Interviewer: The target is the DUF2867 domain-containing protein from Gallaecimonas xiamenensis.

Target sequence: MIVSHSLPEQALLRPYAQSGAYTDCYLMTLPGPVHLAHFVEAFYSSSVFKFERTLLGLALGKKASDQDAAALGRSQVSQFSAWQVEERTDTQLLLRFGDTRSWFMVETAADTSRLYFGSAVLPRKVDVEGKGVFSAGFHLLSGFHHRYSQALLRSALKRLPKVQNA

Starting nanobody: QVQLVQSGGGLVQAGGSLRLSCAASVRISSIDLMGWYRQAPGKQRELVADIFSDGTIFYADSGKGRFTISRDNAKNTVYLQMNRLKPEDTAVYYCHAEYDDGGVQEAWGQGTQVTVSS

A model of the two together, with the target as the first chain:
Amino acid sequence: MIVSHSLPEQALLRPYAQSGAYTDCYLMTLPGPVHLAHFVEAFYSSSVFKFERTLLGLALGKKASDQDAAALGRSQVSQFSAWQVEERTDTQLLLRFGDTRSWFMVETAADTSRLYFGSAVLPRKVDVEGKGVFSAGFHLLSGFHHRYSQALLRSALKRLPKVQNA
Amino acid sequence: QVQLVQSGGGLVQAGGSLRLSCAASVRISSIDLMGWYRQAPGKQRELVADIFSDGTIFYADSGKGRFTISRDNAKNTVYLQMNRLKPEDTAVYYCHAEYDDGGVQEAWGQGTQVTVSS
Repeated sequence: MIVSHSLPEQALLRPYAQSGAYTDCYLMTLPGPVHLAHFVEAFYSSSVFKFERTLLGLALGKKASDQDAAALGRSQVSQFSAWQVEERTDTQLLLRFGDTRSWFMVETAADTSRLYFGSAVLPRKVDVEGKGVFSAGFHLLSGFHHRYSQALLRSALKRLPKVQNA
Repeated sequence: QVQLVQSGGGLVQAGGSLRLSCAASVRISSIDLMGWYRQAPGKQRELVADIFSDGTIFYADSGKGRFTISRDNAKNTVYLQMNRLKPEDTAVYYCHAEYDDGGVQEAWGQGTQVTVSS
């Protein structure tokens, strides 16, 4: 089950929300212990994301492989395709690609794990009240972003058992 | 906006039990996630247990095996049964809900003190 969720207090993405960026957050629960490295690898080696990887390779020359996704998950690299690692902890990963951010967090417990995924989009400018100012195109595309995020997460959850057993 | 009203809590000796209740102002079947957090003096607020609308439950390790979260949809109430209480369980306990009302919203109960004497 995937639900929209508020950003946890400790989330690396939280400073972006406080600075006027668009942010979202999704929570999933899974049986058993799931660690950050496997969640990240599953996400970036999932079938839905593989389509995006192919497009980025063709359009921007920013290729990535399943081995690169595994390396990102294990903290072995500071770059993956067009994304740069902005910050990482034992339980969180924050990536940068232009004006966008991708964020992962896990809370592991013996029987169940909580997996978080979120995004940020930086505004064109911030007004005097600290509120982000976004283009009209951004607002039209936000509904697509929500559906695409859910598709990515479902694909990652389907991939996760294979990554954990590899 | 969802309102959460807590009851229960108080002083109990170590090894004792308490049940916390949290009544919601709307049908709890329409709330995606409800649960309990606690905050001890000088510490960060921490998750204790969550229950999803589909019945999936998460327990943090600190109370696992001693705490049970449950819900009663007819009473619009979520419960935390705390058994074999330890002095380390002393904290203010907060009911929490996450729900979608034109975007992600959260609600917090007023808090209830639980004190476990040795």

All structures and binding outcomes here are computed predictions, not measurements.

What does the binder replacement L33R do in the first round?

Designer: It is predicted to be harmful. The binder's L33, in CDR1, only grazes the target's H5, L27 and R114, and with arginine there the nanobody has no reliable placement. A positive charge beside the target's R114 may be repelled. The starting design remains the parent, the best so far on which each round builds.

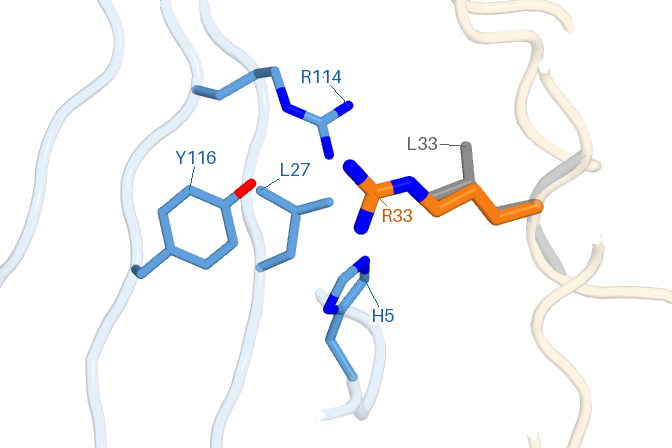
L33R laid onto the parent's pose near target H5, L27, R114 and Y116, with the old side chain gray, the new one orange and target residues blue. The close-ups each come from a single predicted structure, whose polar contacts are dashed; a bond that most other predictions lack is treated as absent in the text.

Interviewer: What about F58Y/E98V?

Designer: Predicted binding is weaker, so neither stays. In the parent, F58 in CDR2 rests against the target's A109, T112 and R114, while E98 in CDR3 touches target H5 and hydrogen-bonds to S6. Tyrosine adds a hydroxyl and valine removes a carboxylate, but the variant's position is uncertain and either could be responsible.

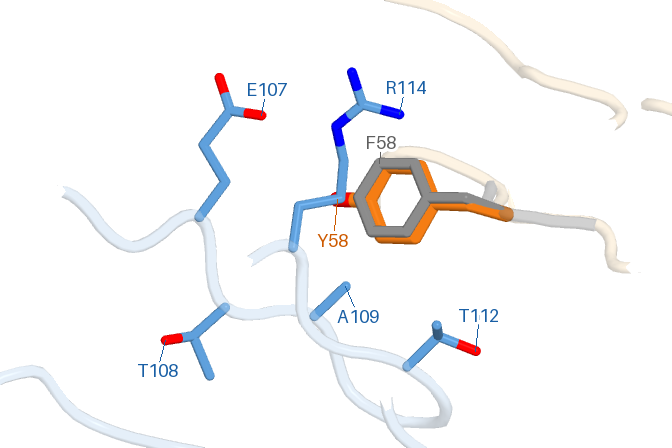
F58Y overlaid on the parent's pose, with target E107, T108, A109, T112 and R114.

Interviewer: And D54M/E98H?

Designer: That is a predicted loss, and the parent stands. The binder's D54 lies against target M1, and its E98 bonds to target S6. Both acidic groups disappear together and no dependable complex emerges, so their effects can't be separated.

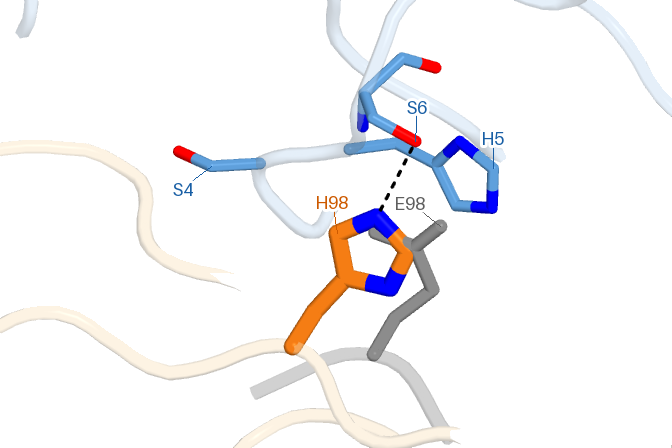
E98H beside target S4, H5 and S6.

Interviewer: How does G103R/V104P fare?

Designer: It is predicted to be harmless, but brings no gain and isn't kept. Neither glycine nor arginine at binder position 103 steadily contacts the target. Next door in CDR3, proline keeps valine's contact with target S4 and H5 but not S6, and the binder's E106 loses its hydrogen bond to that serine. Those lost contacts appear dispensable.

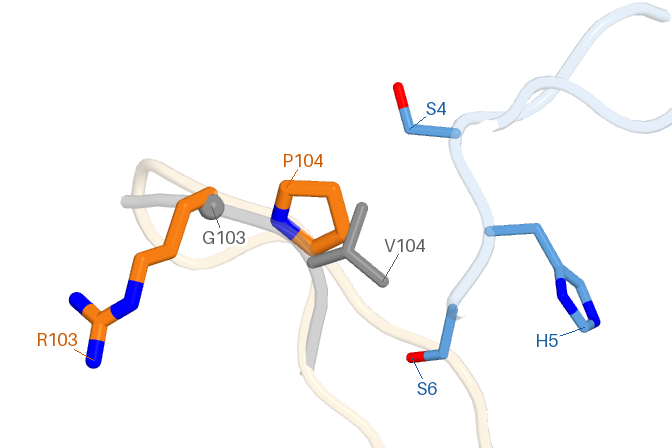
G103R/V104P with target S4, H5 and S6.

Interviewer: What happens with F58P?

Designer: Predicted binding weakens, and it is dropped. The nanobody can no longer be placed with confidence. Proline probably can't cover the target's A109, T112 and R114 as the phenyl ring does, and it may also distort the binder's backbone.

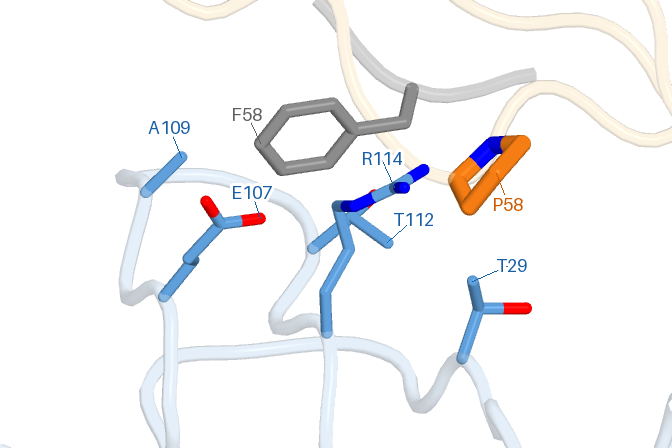
F58P set onto the parent's pose among target T29, E107, A109, T112 and R114.

Interviewer: And the round with F52A/I57M?

Designer: The pair is predicted to be harmful and is discarded. The binder's F52 nestles against target M1, V3, L27 and T29, whereas its I57 just brushes target T112. Stripping a ring from that largely hydrophobic patch is a plausible cause, though with paired replacements and no trustworthy pose, methionine can't be cleared.

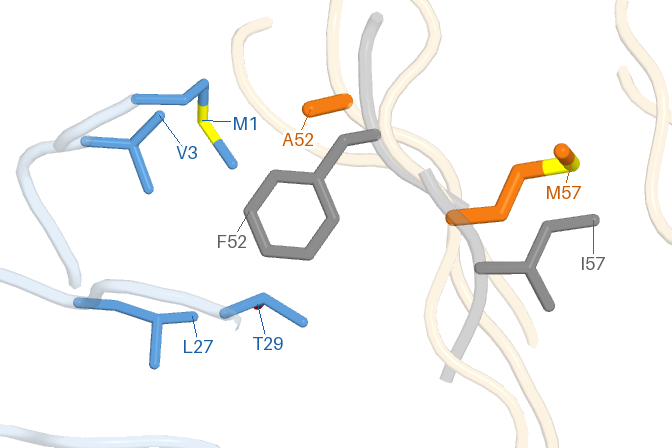
F52A/I57M near target M1, V3, L27 and T29.

Interviewer: What does D54Y give?

Designer: A predicted loss, so aspartate stays. The binder's D54 contacts target M1, and the tyrosine variant finds no convincing fit. Together with the methionine variant, this may mean the position prefers something small or acidic, but the contact itself doesn't explain why.

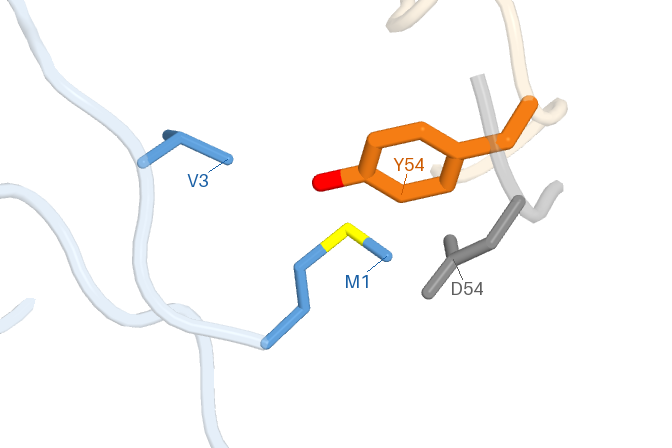
D54Y alongside target M1 and V3.

Interviewer: How about D32N/S53R?

Designer: Predicted binding is stronger, and this becomes the parent. In CDR2, serine hardly reaches target M1, while arginine lies against it. In CDR1, asparagine trades aspartate's faint contact with target M1 for equally faint ones with V3 and S4. Arginine's reach may help, as may the more positive overall charge, but neither replacement is isolated.

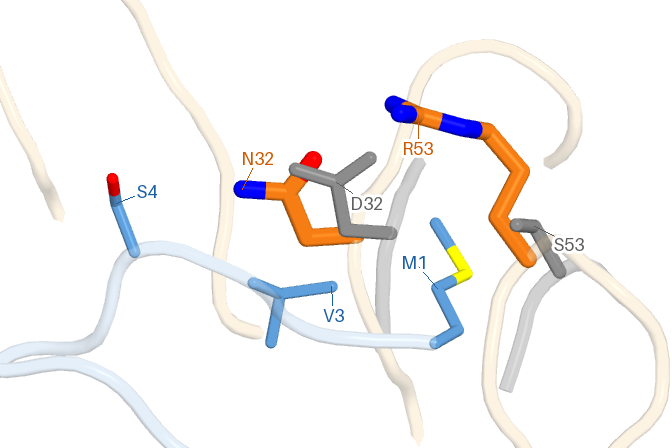
D32N/S53R with target M1, V3 and S4.

Interviewer: What comes of I57V/F58L?

Designer: A large predicted loss, so both are left behind. The parent's I57 skims target T29 and T112, while its F58 spreads over target T29, A109, T112, S113 and R114. The variant has no credible pose. Leucine may lack the flat surface this patch needs, although valine could contribute.

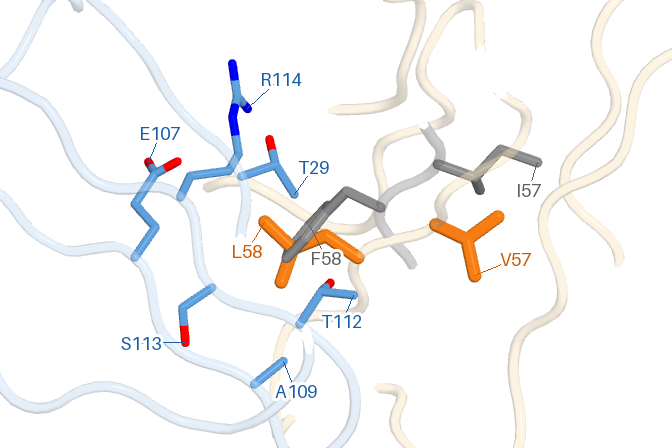
I57V/F58L amid target T29, E107, A109, T112, S113 and R114.

Interviewer: And D50E?

Designer: Predicted binding is about the same, and the parent keeps D50. Either acid at this CDR2 position forms a salt bridge with target R114, suggesting that charge matters more than length. The binder's F58 loses touch with target S113, at no evident cost.

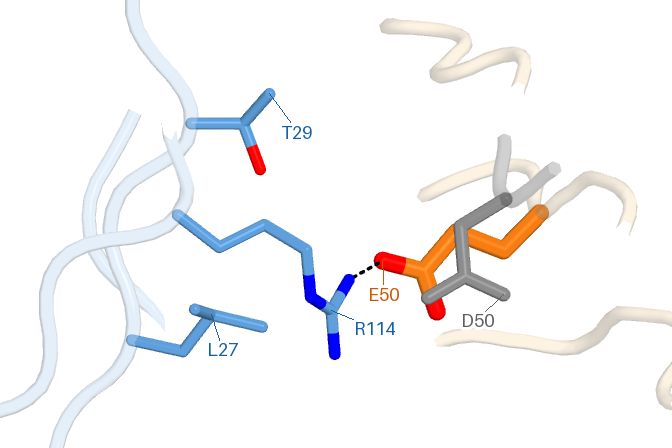
D50E near target L27, T29 and R114.

Interviewer: What is the effect of E98G?

Designer: It is predicted to be harmless, though it isn't carried forward. The binder's glutamate touches target H5 and hydrogen-bonds to the backbone and side chain of S6, while glycine makes no lasting contact. Perhaps those bonds only just repay the cost of pulling a charged group out of water.

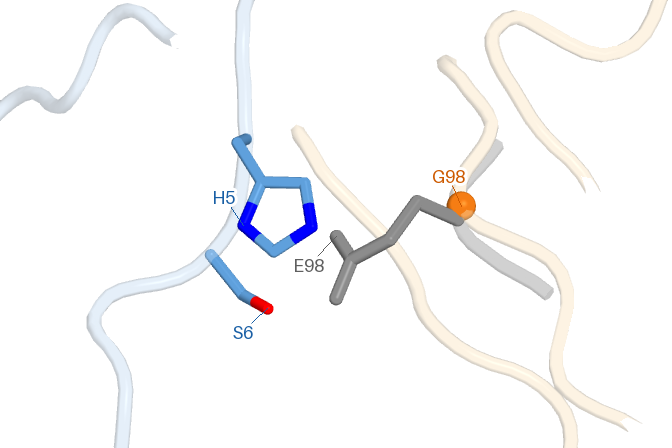
E98G next to target H5 and S6.

Interviewer: How does F52L/E98Y turn out?

Designer: Predicted binding is far weaker, and the parent is unchanged. The binder gives up its ring against target M1, V3, L27 and T29, gains a bulky one where it faces H5 and S6, and has no reliable placement. Since glycine is tolerated at 98, lost packing at 52 or crowding by tyrosine seems likelier than missing hydrogen bonds.

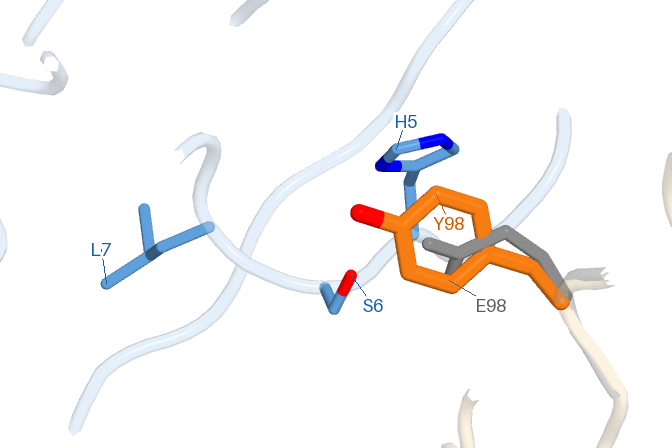
E98Y superimposed on the parent's pose, with target H5, S6 and L7.

Interviewer: What about Y59L?

Designer: It is predicted to be helpful and joins the parent. Tyrosine and leucine at this CDR2 position both merely graze target A109 and T112. Elsewhere, the binder's E98 gains packing against target S6, and its F58 loses contact with target T29. These shifts don't clearly explain the gain.

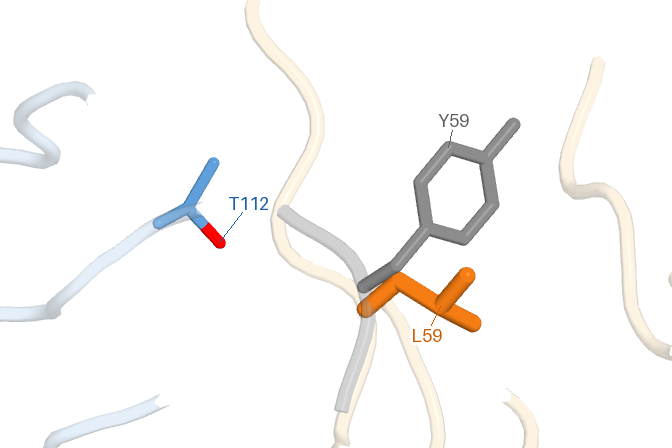
Y59L beside target T112.

Interviewer: And L33E/V104P?

Designer: That gives a predicted gain, and both enter the parent. Where the binder's leucine only brushes target V3, H5 and L27, glutamate hydrogen-bonds to H5 and forms a salt bridge with R114. Proline again keeps target S4 and H5 and lets go of S6.

The wider interface shifts too. The binder's L47 and F58 reach target E107, and the backbone of its I57 hydrogen-bonds to target T112. Meanwhile, its F52 leaves target V3 and T29, and its D54 leaves target M1. Charge pairing with R114 would fit arginine's earlier loss at binder position 33, but glutamate is never tested alone, so the gain belongs to the pair.

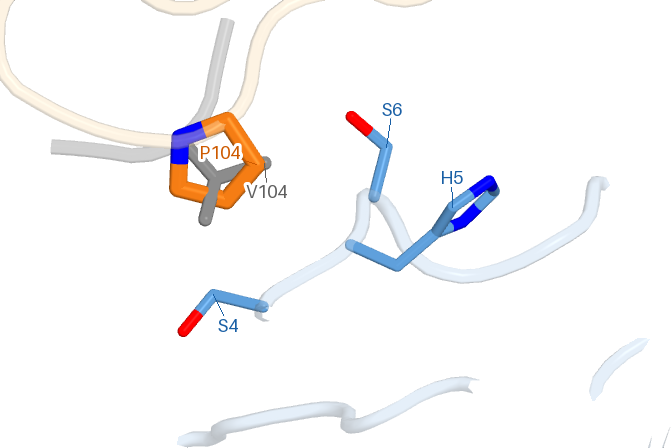
V104P against target S4, H5 and S6.

Interviewer: What does E33L/F58T do?

Designer: It is predicted to be very harmful and isn't adopted. Leucine can't make glutamate's bonds to target H5 and R114, and threonine offers much less surface than phenylalanine to target E107, A109, T112 and R114. No dependable pose remains, possibly because the hold around R114 loosens from both positions at once.

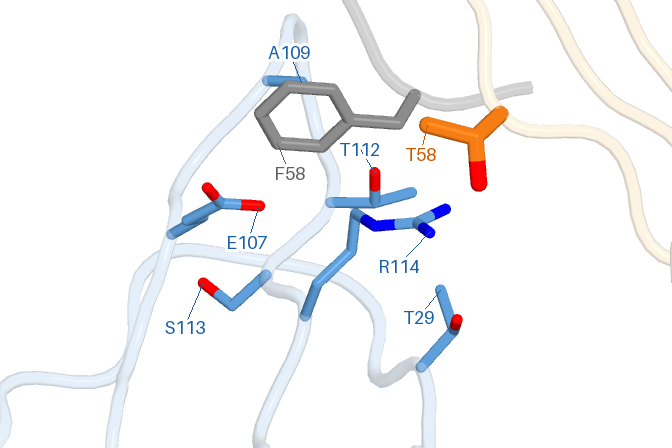
F58T among target T29, E107, A109, T112, S113 and R114.

Interviewer: Which design comes out best overall?

Designer: The one carrying D32N/L33E/S53R/Y59L/V104P. Its predicted binding is far stronger than the starting design's, with moderate confidence in the modelled interface.

Final sequence: QVQLVQSGGGLVQAGGSLRLSCAASVRISSINEMGWYRQAPGKQRELVADIFRDGTIFLADSGKGRFTISRDNAKNTVYLQMNRLKPEDTAVYYCHAEYDDGGPQEAWGQGTQVTVSS

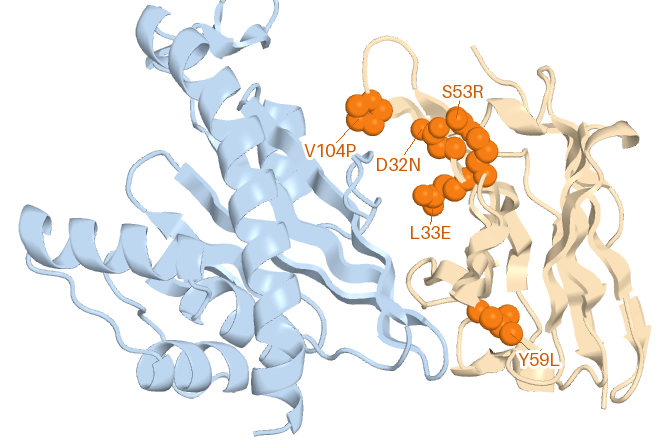
The whole final complex, with the target pale blue, the binder pale orange and side chains that differ from the start as orange spheres.

Interviewer: So what does this target want from a binder?

Designer: The predictions favor surrounding the target's R114 with acids and hydrophobic surface: glutamate at binder position 33, either acid at 50, and packing from L47 and F58. They favor phenylalanine at both 58 and 52, the latter against target L27. Every variant replacing either ring loses, though only F58P is tested alone. They also favor leucine at 59 and N32 together with R53, for less clear reasons.

The binder's CDR3 meets the target's S4 to S6 loop and seems more forgiving, accepting proline at 104 and glycine at 98. In the modelled framework, R45 and K64 form salt bridges with target E9 and D111 respectively, and the binder's D61 bonds to the backbone of target A110, though no round tests these.

On the binder, the predictions argue against arginine at 33, tyrosine at 54 and giving up either phenylalanine. Valine, histidine and tyrosine at 98 also deserve caution, although each appears only as half of a losing pair.